Q: What chemical problem does this site on the glycine cleavage system H protein from Chloroflexota pose for a nanobody?

A: It mixes aromatic and aliphatic side chains with charged ones, across helices, strands and loops. A binder has to cover the greasy patches without stranding a charge or a backbone polar group. All structures and outcomes here are computed predictions, and none is a measurement.

Q: These are the sequences, each numbered sequentially rather than by an antibody scheme.

Target: MDPRELRYAESHEWVFEKDGIATVGITDFAAARLGDIVFLELVSVGSKVKQFEKLGELESVKAVAVIFSPLSGEVVAVNEALKEEPDLVRKDPFGESWLVKLTADDVSELNNLMSFQEYQEFISRQEG

Starting nanobody: EVQLVESGGGLVQAGGSLRLSCVASGITSGDYAMAWYRQPPGNERDWVATIMRRSTVYADSVKGRFTVSRDNAKNTLYLQMNSLEPEDTATYYCWDYFFFIWGQGTLVTVSS

In silico complex, binder last:
């Protein structure tokens, strides 16, 4: 995934929407701060979520972080590779470590999310 | 150094109300996503609510009873808890999505 084509939530999820299907993951920024990921729990295929509702949890040695959906929709796929290798989330956050795919019930919800440039500015604000 | 300090916990009877505060120090600006979690005795830490710039999201178990708010001028996050039940007994923690840090927690005990 090209990070410049993604939309971003304040809770550090990214989304790529194409043809009514949204692919969701977490950013490299969040993955780096969480450290080694030891456990991942995601909602099941068929689950319906609203924008910013819970999709799952990531557990690392440092923290538990809730994953929120960047768009409203129904989960149509869960990345099974992460069951075997949860730390792929940290190693390839924009590639093979997508978390879920869901239908995009309302693509206008993308307007509630940040562009790549806005997200880069958001995460850099404390750098002074 | 950034720190989060929760306060306002205590003993309260079922049906009562309590307001928790989480003060963030060492932050130069603070319009980040923040959350409340809770850890019931002998259990794992559970998500309670998250506040973002444009939305606030609650766990189903607390919807309609708990309200999150914040005062960015004071770098303070609040959790107003109403209609408390014994099942709400837990240590409550705030969480900062930008710094990925926890507070020390404040204990809420709800007696029947």
């Amino acid at each position: 995934m090209d990070p410049r084509e993604l939309r971003y939530a304040e809770s550090h999820e990214w989304v790529f929407e194409k043809d009514g299907i949204a692919t969701v993951g977490i950013t490299d920024f969040a993955a780096a701060r969480l450290g080694d990921i030891v456990f991942l729990e995601l909602v099941s295929v068929g689950s319906k979520v609203k924008q910013f509702e819970k999709l799952g949890e990531l557990e690392s040695v440092k923290a538990v972080a809730v994953i929120f959906s960047p768009l409203s929709g129904e989960v149509v796929a869960v990345n099974e590779a992460l069951k075997e290798e949860p730390d792929l989330v940290r190693k390839d956050p924009f590639g093979e470590s997508w978390l879920v795919k869901l239908t995009a019930d309302d693509v206008s919800e993308l307007n509630n999310l940040m562009s790549f440039q806005e997200y880069q500015e958001f995460i850099s604000r404390q750098e002074g | 150094e950034v720190q989060l300090v929760e306060s306002g916990g205590g003993l309260v009877q079922a049906g009562g109300s309590l307001r928790l505060s989480c003060v963030a120090s060492g932050i130069t600006s603070g319009d980040y996503a923040m959350a409340w979690y809770r850890q019931p005795p002998g259990n794992e830490r559970d998500w309670v609510a998250t506040i973002m710039r444009r939305s606030t999201v609650y766990a189903d178990s607390v919807k309609g009873r708990f309200t999150v708010s914040r005062d960015n001028a004071k770098n303070t996050l609040y959790l107003q808890m109403n209609s408390l039940e014994p099942e709400d007994t837990a240590t409550y923690y705030c969480w900062d999505y930008f710094f990925f840090i926890w507070g020390q927690g404040t204990l809420v005990t709800v007696s029947s």

The binder's Met52, in CDR2, lies against the target's Glu10 and Phe52. What does Met52Phe do?

A: This variant is expected to be a stronger binder, and it becomes the parent sequence. The ring keeps both contacts and reaches target Phe68, while binder Tyr97 gains a hydrogen bond to the backbone of target Val66. A flat ring probably fits the two target aromatics better than a flexible methionine.

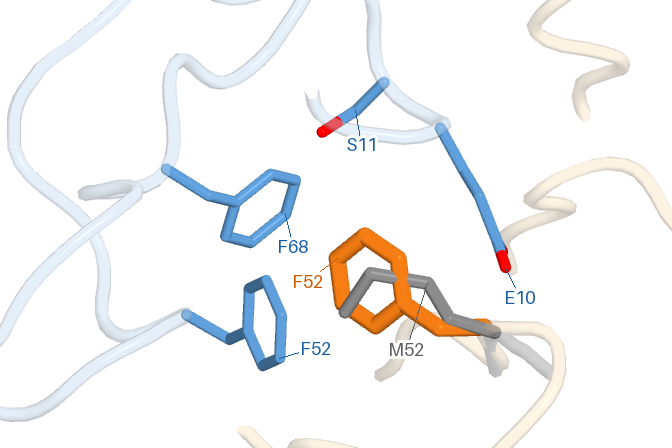
Met52Phe beside target Glu10, Phe52 and Phe68, with the old side chain in gray, the new one in orange and target residues in blue. Only one of the repeated predictions is pictured each time, with dashes for its possible hydrogen bonds; some don't hold up in repeat predictions, and the text doesn't count them.

Q: What about Asp31Met/Phe52Tyr? Asp31, in CDR1, only grazes target Glu10, Phe122 and Gln126, and the binder's Phe52 has the contacts just described.

A: The pair is expected to give a much weaker binder, with no reliable pose. The added hydroxyl may suit the aromatic patch poorly, but the two changes cannot be separated.

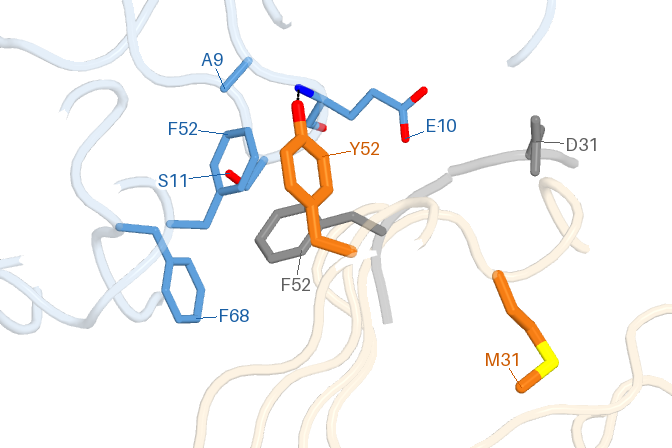
Asp31Met/Phe52Tyr, with target Glu10, Phe52 and Phe68.

Q: Thr50, in CDR2, rests on target Phe68. How does Thr50Tyr fare?

A: A much weaker binder is expected, and no convincing complex emerges. Threonine already reaches the target, so there is probably no room for a large ring.

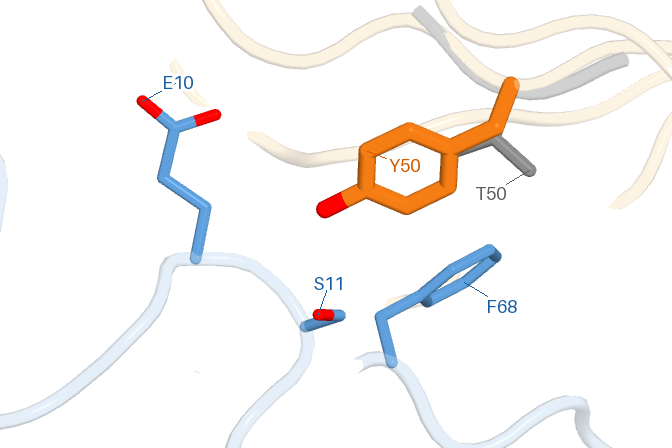
Thr50Tyr laid onto the parent's pose, near target Glu10, Ser11 and Phe68.

Q: And Val57Ile, where the CDR2 valine touches the target's Phe52?

A: It is expected to be a much weaker binder, with no dependable placement on the target. One extra carbon might crowd the aromatic patch, though the contacts do not explain so large an effect.

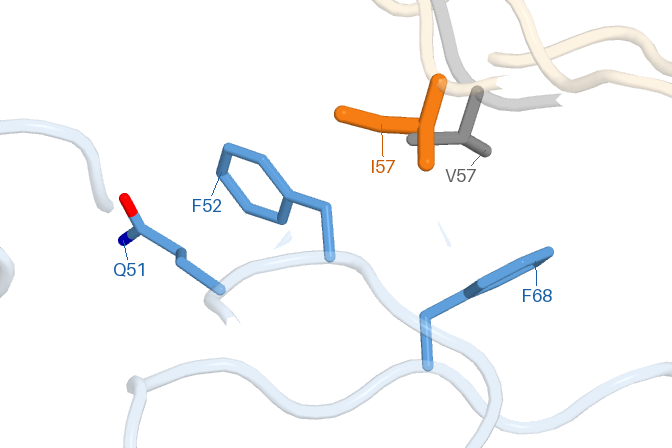
Val57Ile near target Gln51, Phe52 and Phe68.

Q: In CDR3, Phe98 contacts target Phe29, Ile123, Gln126 and Glu127. What follows from Phe98Leu?

A: This is expected to be a much stronger binder, and it is the new parent sequence. Leucine sits against target Phe122, Ile123 and Arg125. Elsewhere, binder Ala33 gains a backbone hydrogen bond to target Glu10, and binder Tyr37 one to the backbone of target Val64. Binder Tyr97 loses its contacts with target Val66 and Phe68, and binder Glu44 comes near the like charge of target Glu59. The smaller side chain probably lets the nanobody settle differently against the helix.

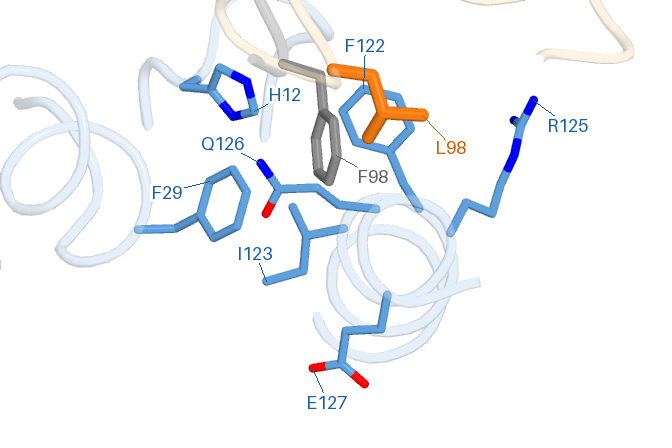
Phe98Leu among target Phe29, Phe122, Ile123, Arg125 and Gln126.

Q: Its CDR3 neighbor Tyr97 lies on target Ser11 and makes a backbone hydrogen bond to target His12. What does Tyr97His do?

A: The variant is expected to be a weaker binder. Histidine keeps both contacts, but binder Tyr37 loses its bond to target Val64. A smaller, more polar ring may fill this space less well.

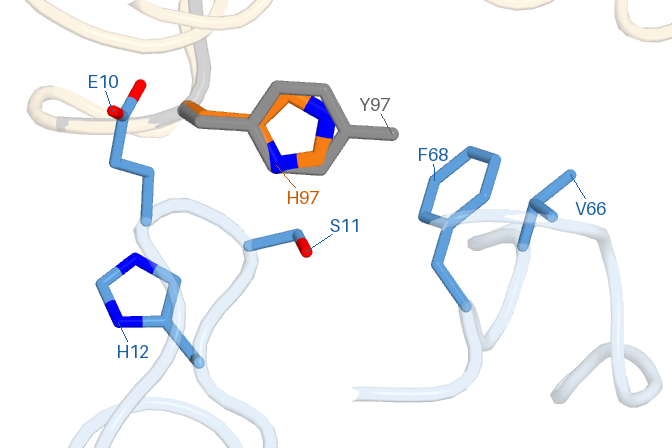
Tyr97His beside target Ser11, His12 and Phe68.

Q: And Tyr97Arg, replacing that same tyrosine on target Ser11 and His12?

A: Here the expectation is a much weaker binder, without a trustworthy pose. A flexible, charged side chain is probably a poor substitute for a ring in a partly enclosed spot.

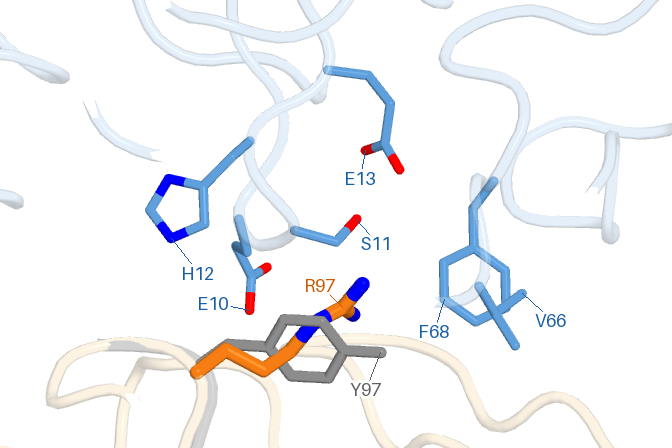
Tyr97Arg laid onto the parent's pose, near target Ser11, His12 and Glu13.

Q: Binder Asp31 now forms a salt bridge with target Arg125, and binder Phe52 covers target Glu10, Ser11, Phe52 and Phe68. What of Asp31Trp/Phe52Ser?

A: It is expected to be a much weaker binder. Tryptophan only brushes target Glu10, Phe122 and Arg125, and serine retains just Glu10. Binder Arg54 and Ser55 find new contacts, but these apparently cannot make up for losing the salt bridge and the aromatic packing together.

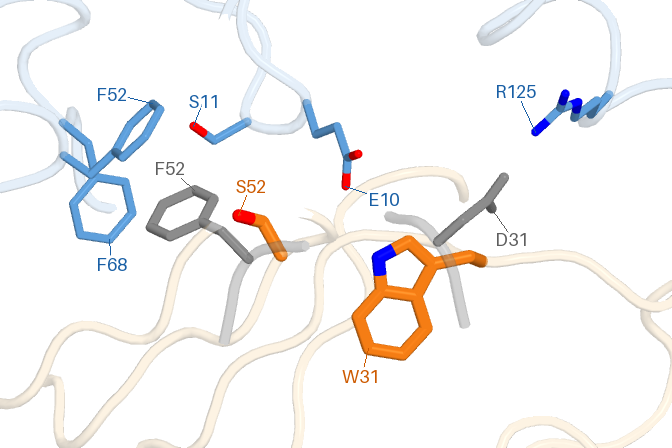
Asp31Trp/Phe52Ser, with target Glu10, Phe52, Phe68 and Arg125.

Q: Asp31Lys/Phe52Arg replaces the same salt bridge partner and the same ring. What happens?

A: That also is expected to make a much weaker binder, and the pose is uncertain. Lysine would face the positive target Arg125, and arginine would bring a charge to the aromatic patch. Either could be responsible.

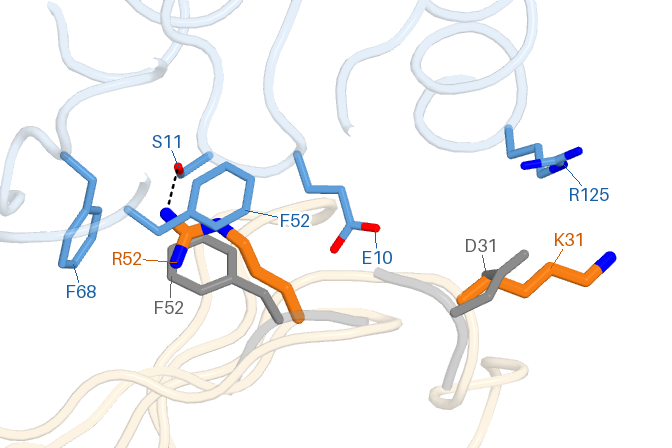
Asp31Lys/Phe52Arg, with target Glu10, Phe52, Phe68 and Arg125.

Q: What about Asp31Tyr alone, replacing the aspartate paired with target Arg125?

A: It is expected to bind about as well as the parent sequence, which stays. Tyrosine skims target Glu10 and Arg125, and binder Ala33 and Phe52 lose their contacts with Glu10. The salt bridge therefore seems dispensable, which casts suspicion on position 52 in the earlier pairs without proving it.

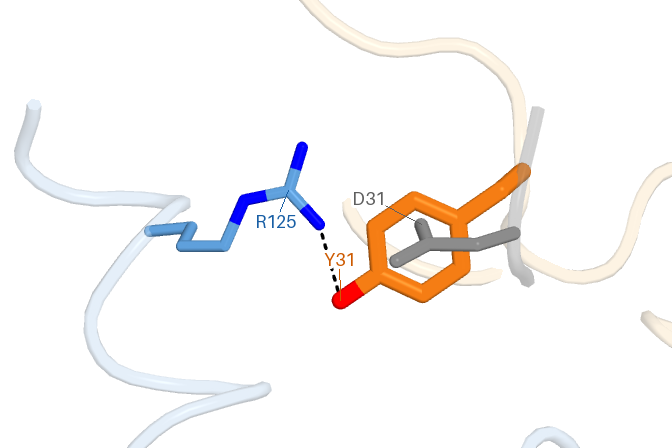
Asp31Tyr beside target Arg125.

Q: Tyr97Phe/Phe100Tyr moves a hydroxyl within CDR3. Tyr97 touches target Ser11 and His12, and Phe100 nestles among target His12, Phe29, Ala30, Arg33 and Leu34. What is the result?

A: A weaker binder is expected. Both rings keep their contacts and Phe97 adds target Phe68, while binder Tyr37 trades its bond to target Val64 for packing on Val66. Burying a hydroxyl at position 100 may be costly, but neither change is isolated.

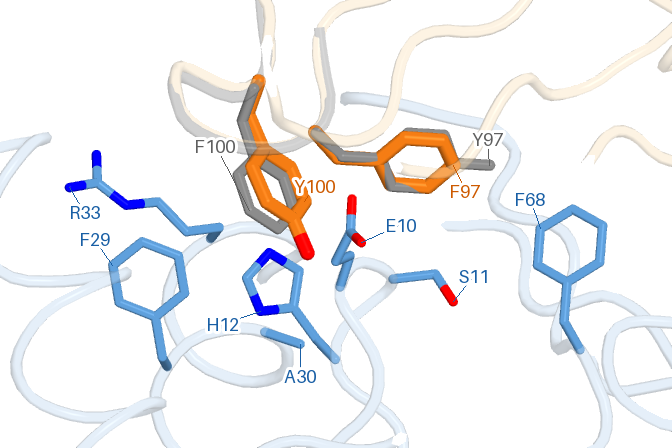
Tyr97Phe/Phe100Tyr, with target Ser11, His12, Phe29, Ala30, Arg33 and Phe68.

Q: Leu98 sits against target Phe122, Ile123 and Arg125. How does Leu98Tyr compare?

A: It is expected to be a much weaker binder. Tyrosine packs against target Phe122, Ile123 and Gln126, and adds hydrogen bonds to target Arg33 and the backbone of Ile123, Arg125 and Gln126. However, binder Ala33 loses its bond to target Glu10, and binder Phe100 leaves target Phe29. As with phenylalanine here, the ring may disturb the wider fit, outweighing its local gains.

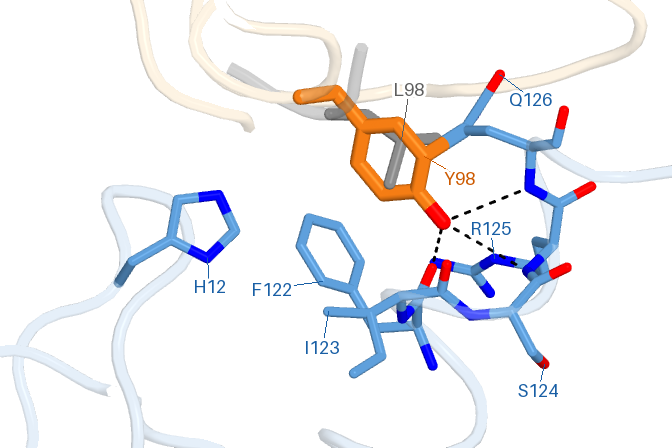
Leu98Tyr beside target Phe122, Ile123, Arg125 and Gln126.

Q: In CDR2, Arg53 makes a backbone hydrogen bond to target Glu10, and Val57 touches target Phe52 and Phe68. What does Arg53Thr/Val57Thr do?

A: The pair is expected to give a stronger binder and becomes the parent sequence. Thr53 keeps the backbone bond and adds a side-chain hydrogen bond to Glu10, while Thr57 touches only Phe68. Binder Tyr37 loses its bond to target Val64. A short hydroxyl side chain may suit the glutamate well, though the credit could belong to either change.

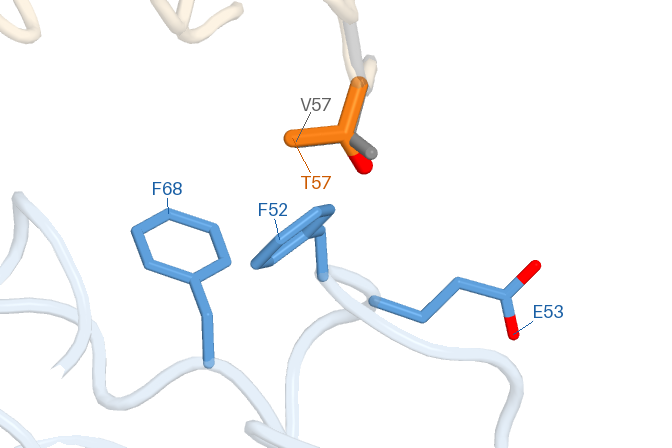
Val57Thr, one change of the pair, near target Phe52, Glu53 and Phe68.

Q: What about Tyr97Phe/Leu98Phe? Tyr97 still meets target Ser11 and His12, and Leu98 now lies on target Phe122, Arg125 and Gln126.

A: The expectation is a much weaker binder, with no well-defined pose. The ring at position 98 is the likelier cause, given how leucine compares with aromatics there, but Tyr97Phe may contribute.

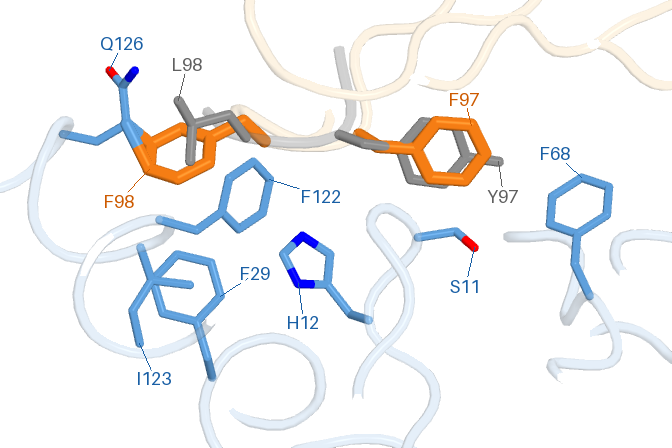
Tyr97Phe/Leu98Phe, with target Ser11, His12, Phe122, Ile123 and Gln126.

Q: Ser29, in CDR1, has no lasting contact with the target. What does Ser29Val do?

A: It is expected to be a weaker binder. Valine makes no steady contact either, and binder Thr53 gains some packing on target Glu10. The contacts do not explain the loss; an effect on loop shape is possible.

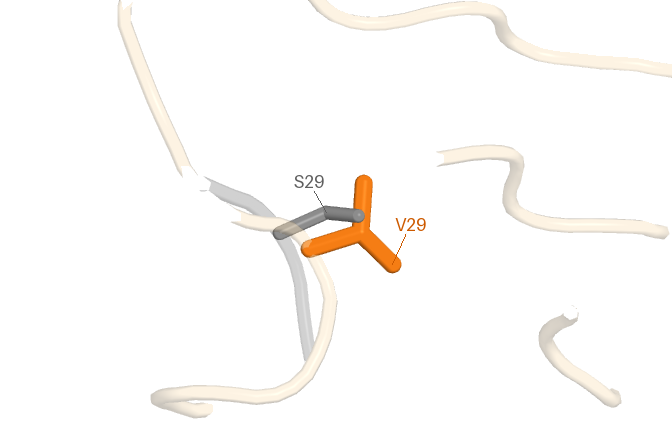
Ser29Val, with no target residue close enough to be drawn.

Q: Thr53 bonds to target Glu10 through both backbone and side chain. And Thr53Ser?

A: It is expected to be an equally good binder, or nearly so, and threonine stays. Serine makes both hydrogen bonds, suggesting that the methyl group adds little.

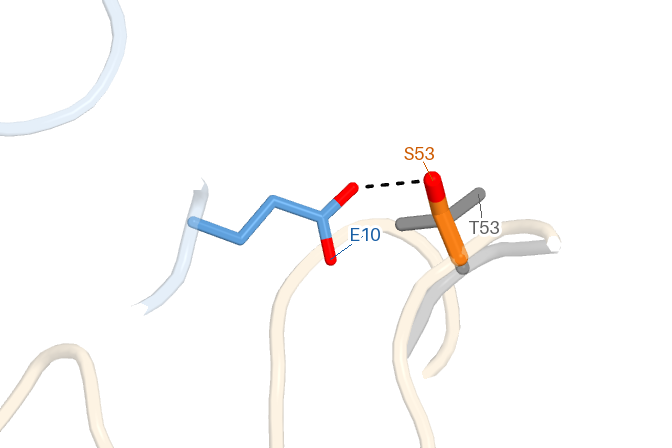
Thr53Ser beside target Glu10.

Q: How does Tyr97Trp fare, in place of the tyrosine on target Ser11 and His12?

A: Binding is expected to stay about the same, so the change is not kept. Tryptophan preserves both contacts and adds target Ala65 and Phe68, and binder Tyr37, Thr57 and Trp95 gain contacts too. A larger aromatic seems to fit, but the extra contact brings no clear predicted benefit.

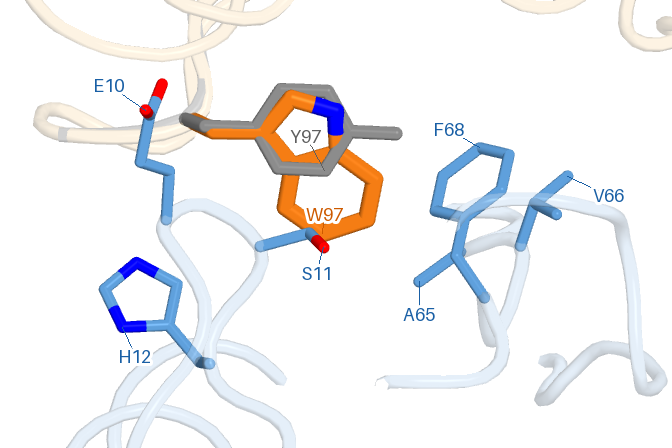
Tyr97Trp among target Ser11, His12, Ala65 and Phe68.

Q: Which design is best overall?

A: The one carrying Met52Phe/Arg53Thr/Val57Thr/Phe98Leu. It has a confidently predicted interface and is expected to be a much stronger binder than the starting nanobody.

Final sequence: EVQLVESGGGLVQAGGSLRLSCVASGITSGDYAMAWYRQPPGNERDWVATIFTRSTTYADSVKGRFTVSRDNAKNTLYLQMNSLEPEDTATYYCWDYLFFIWGQGTLVTVSS

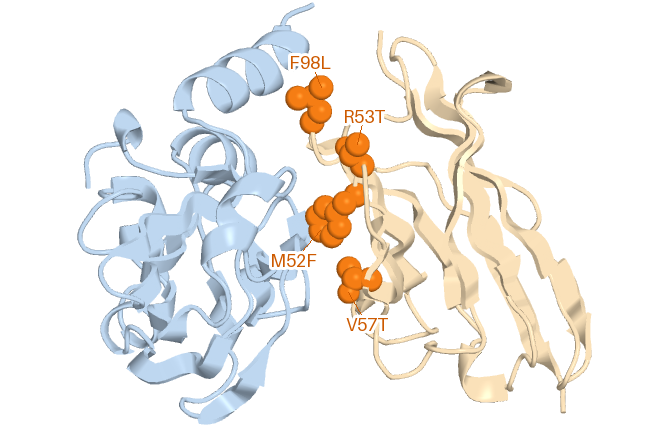
The whole final complex, with the target in pale blue, the binder in pale orange and the changed side chains as orange spheres.

Q: What does this target want from a binder?

A: The predictions favor phenylalanine at binder position 52, against target Phe52 and Phe68, with compact neighbors such as threonine at 50 and 57. They favor leucine at 98, against the helix bearing target Phe122, and a large aromatic, tyrosine or tryptophan, at 97. Threonine or serine at 53 suits target Glu10. Binder Phe100 fills the patch around target Phe29 and Leu34, while framework Tyr37 and Trp47 hold the strand around target Val66, though none of these three is changed alone.

The predictions argue against extra bulk at 50 or 57, rings at 98, histidine or arginine at 97, and valine at 29. Polar replacements at 52 look risky, although they appear only in pairs. The salt bridge at 31 seems optional, and added contacts count for little when the surrounding fit suffers.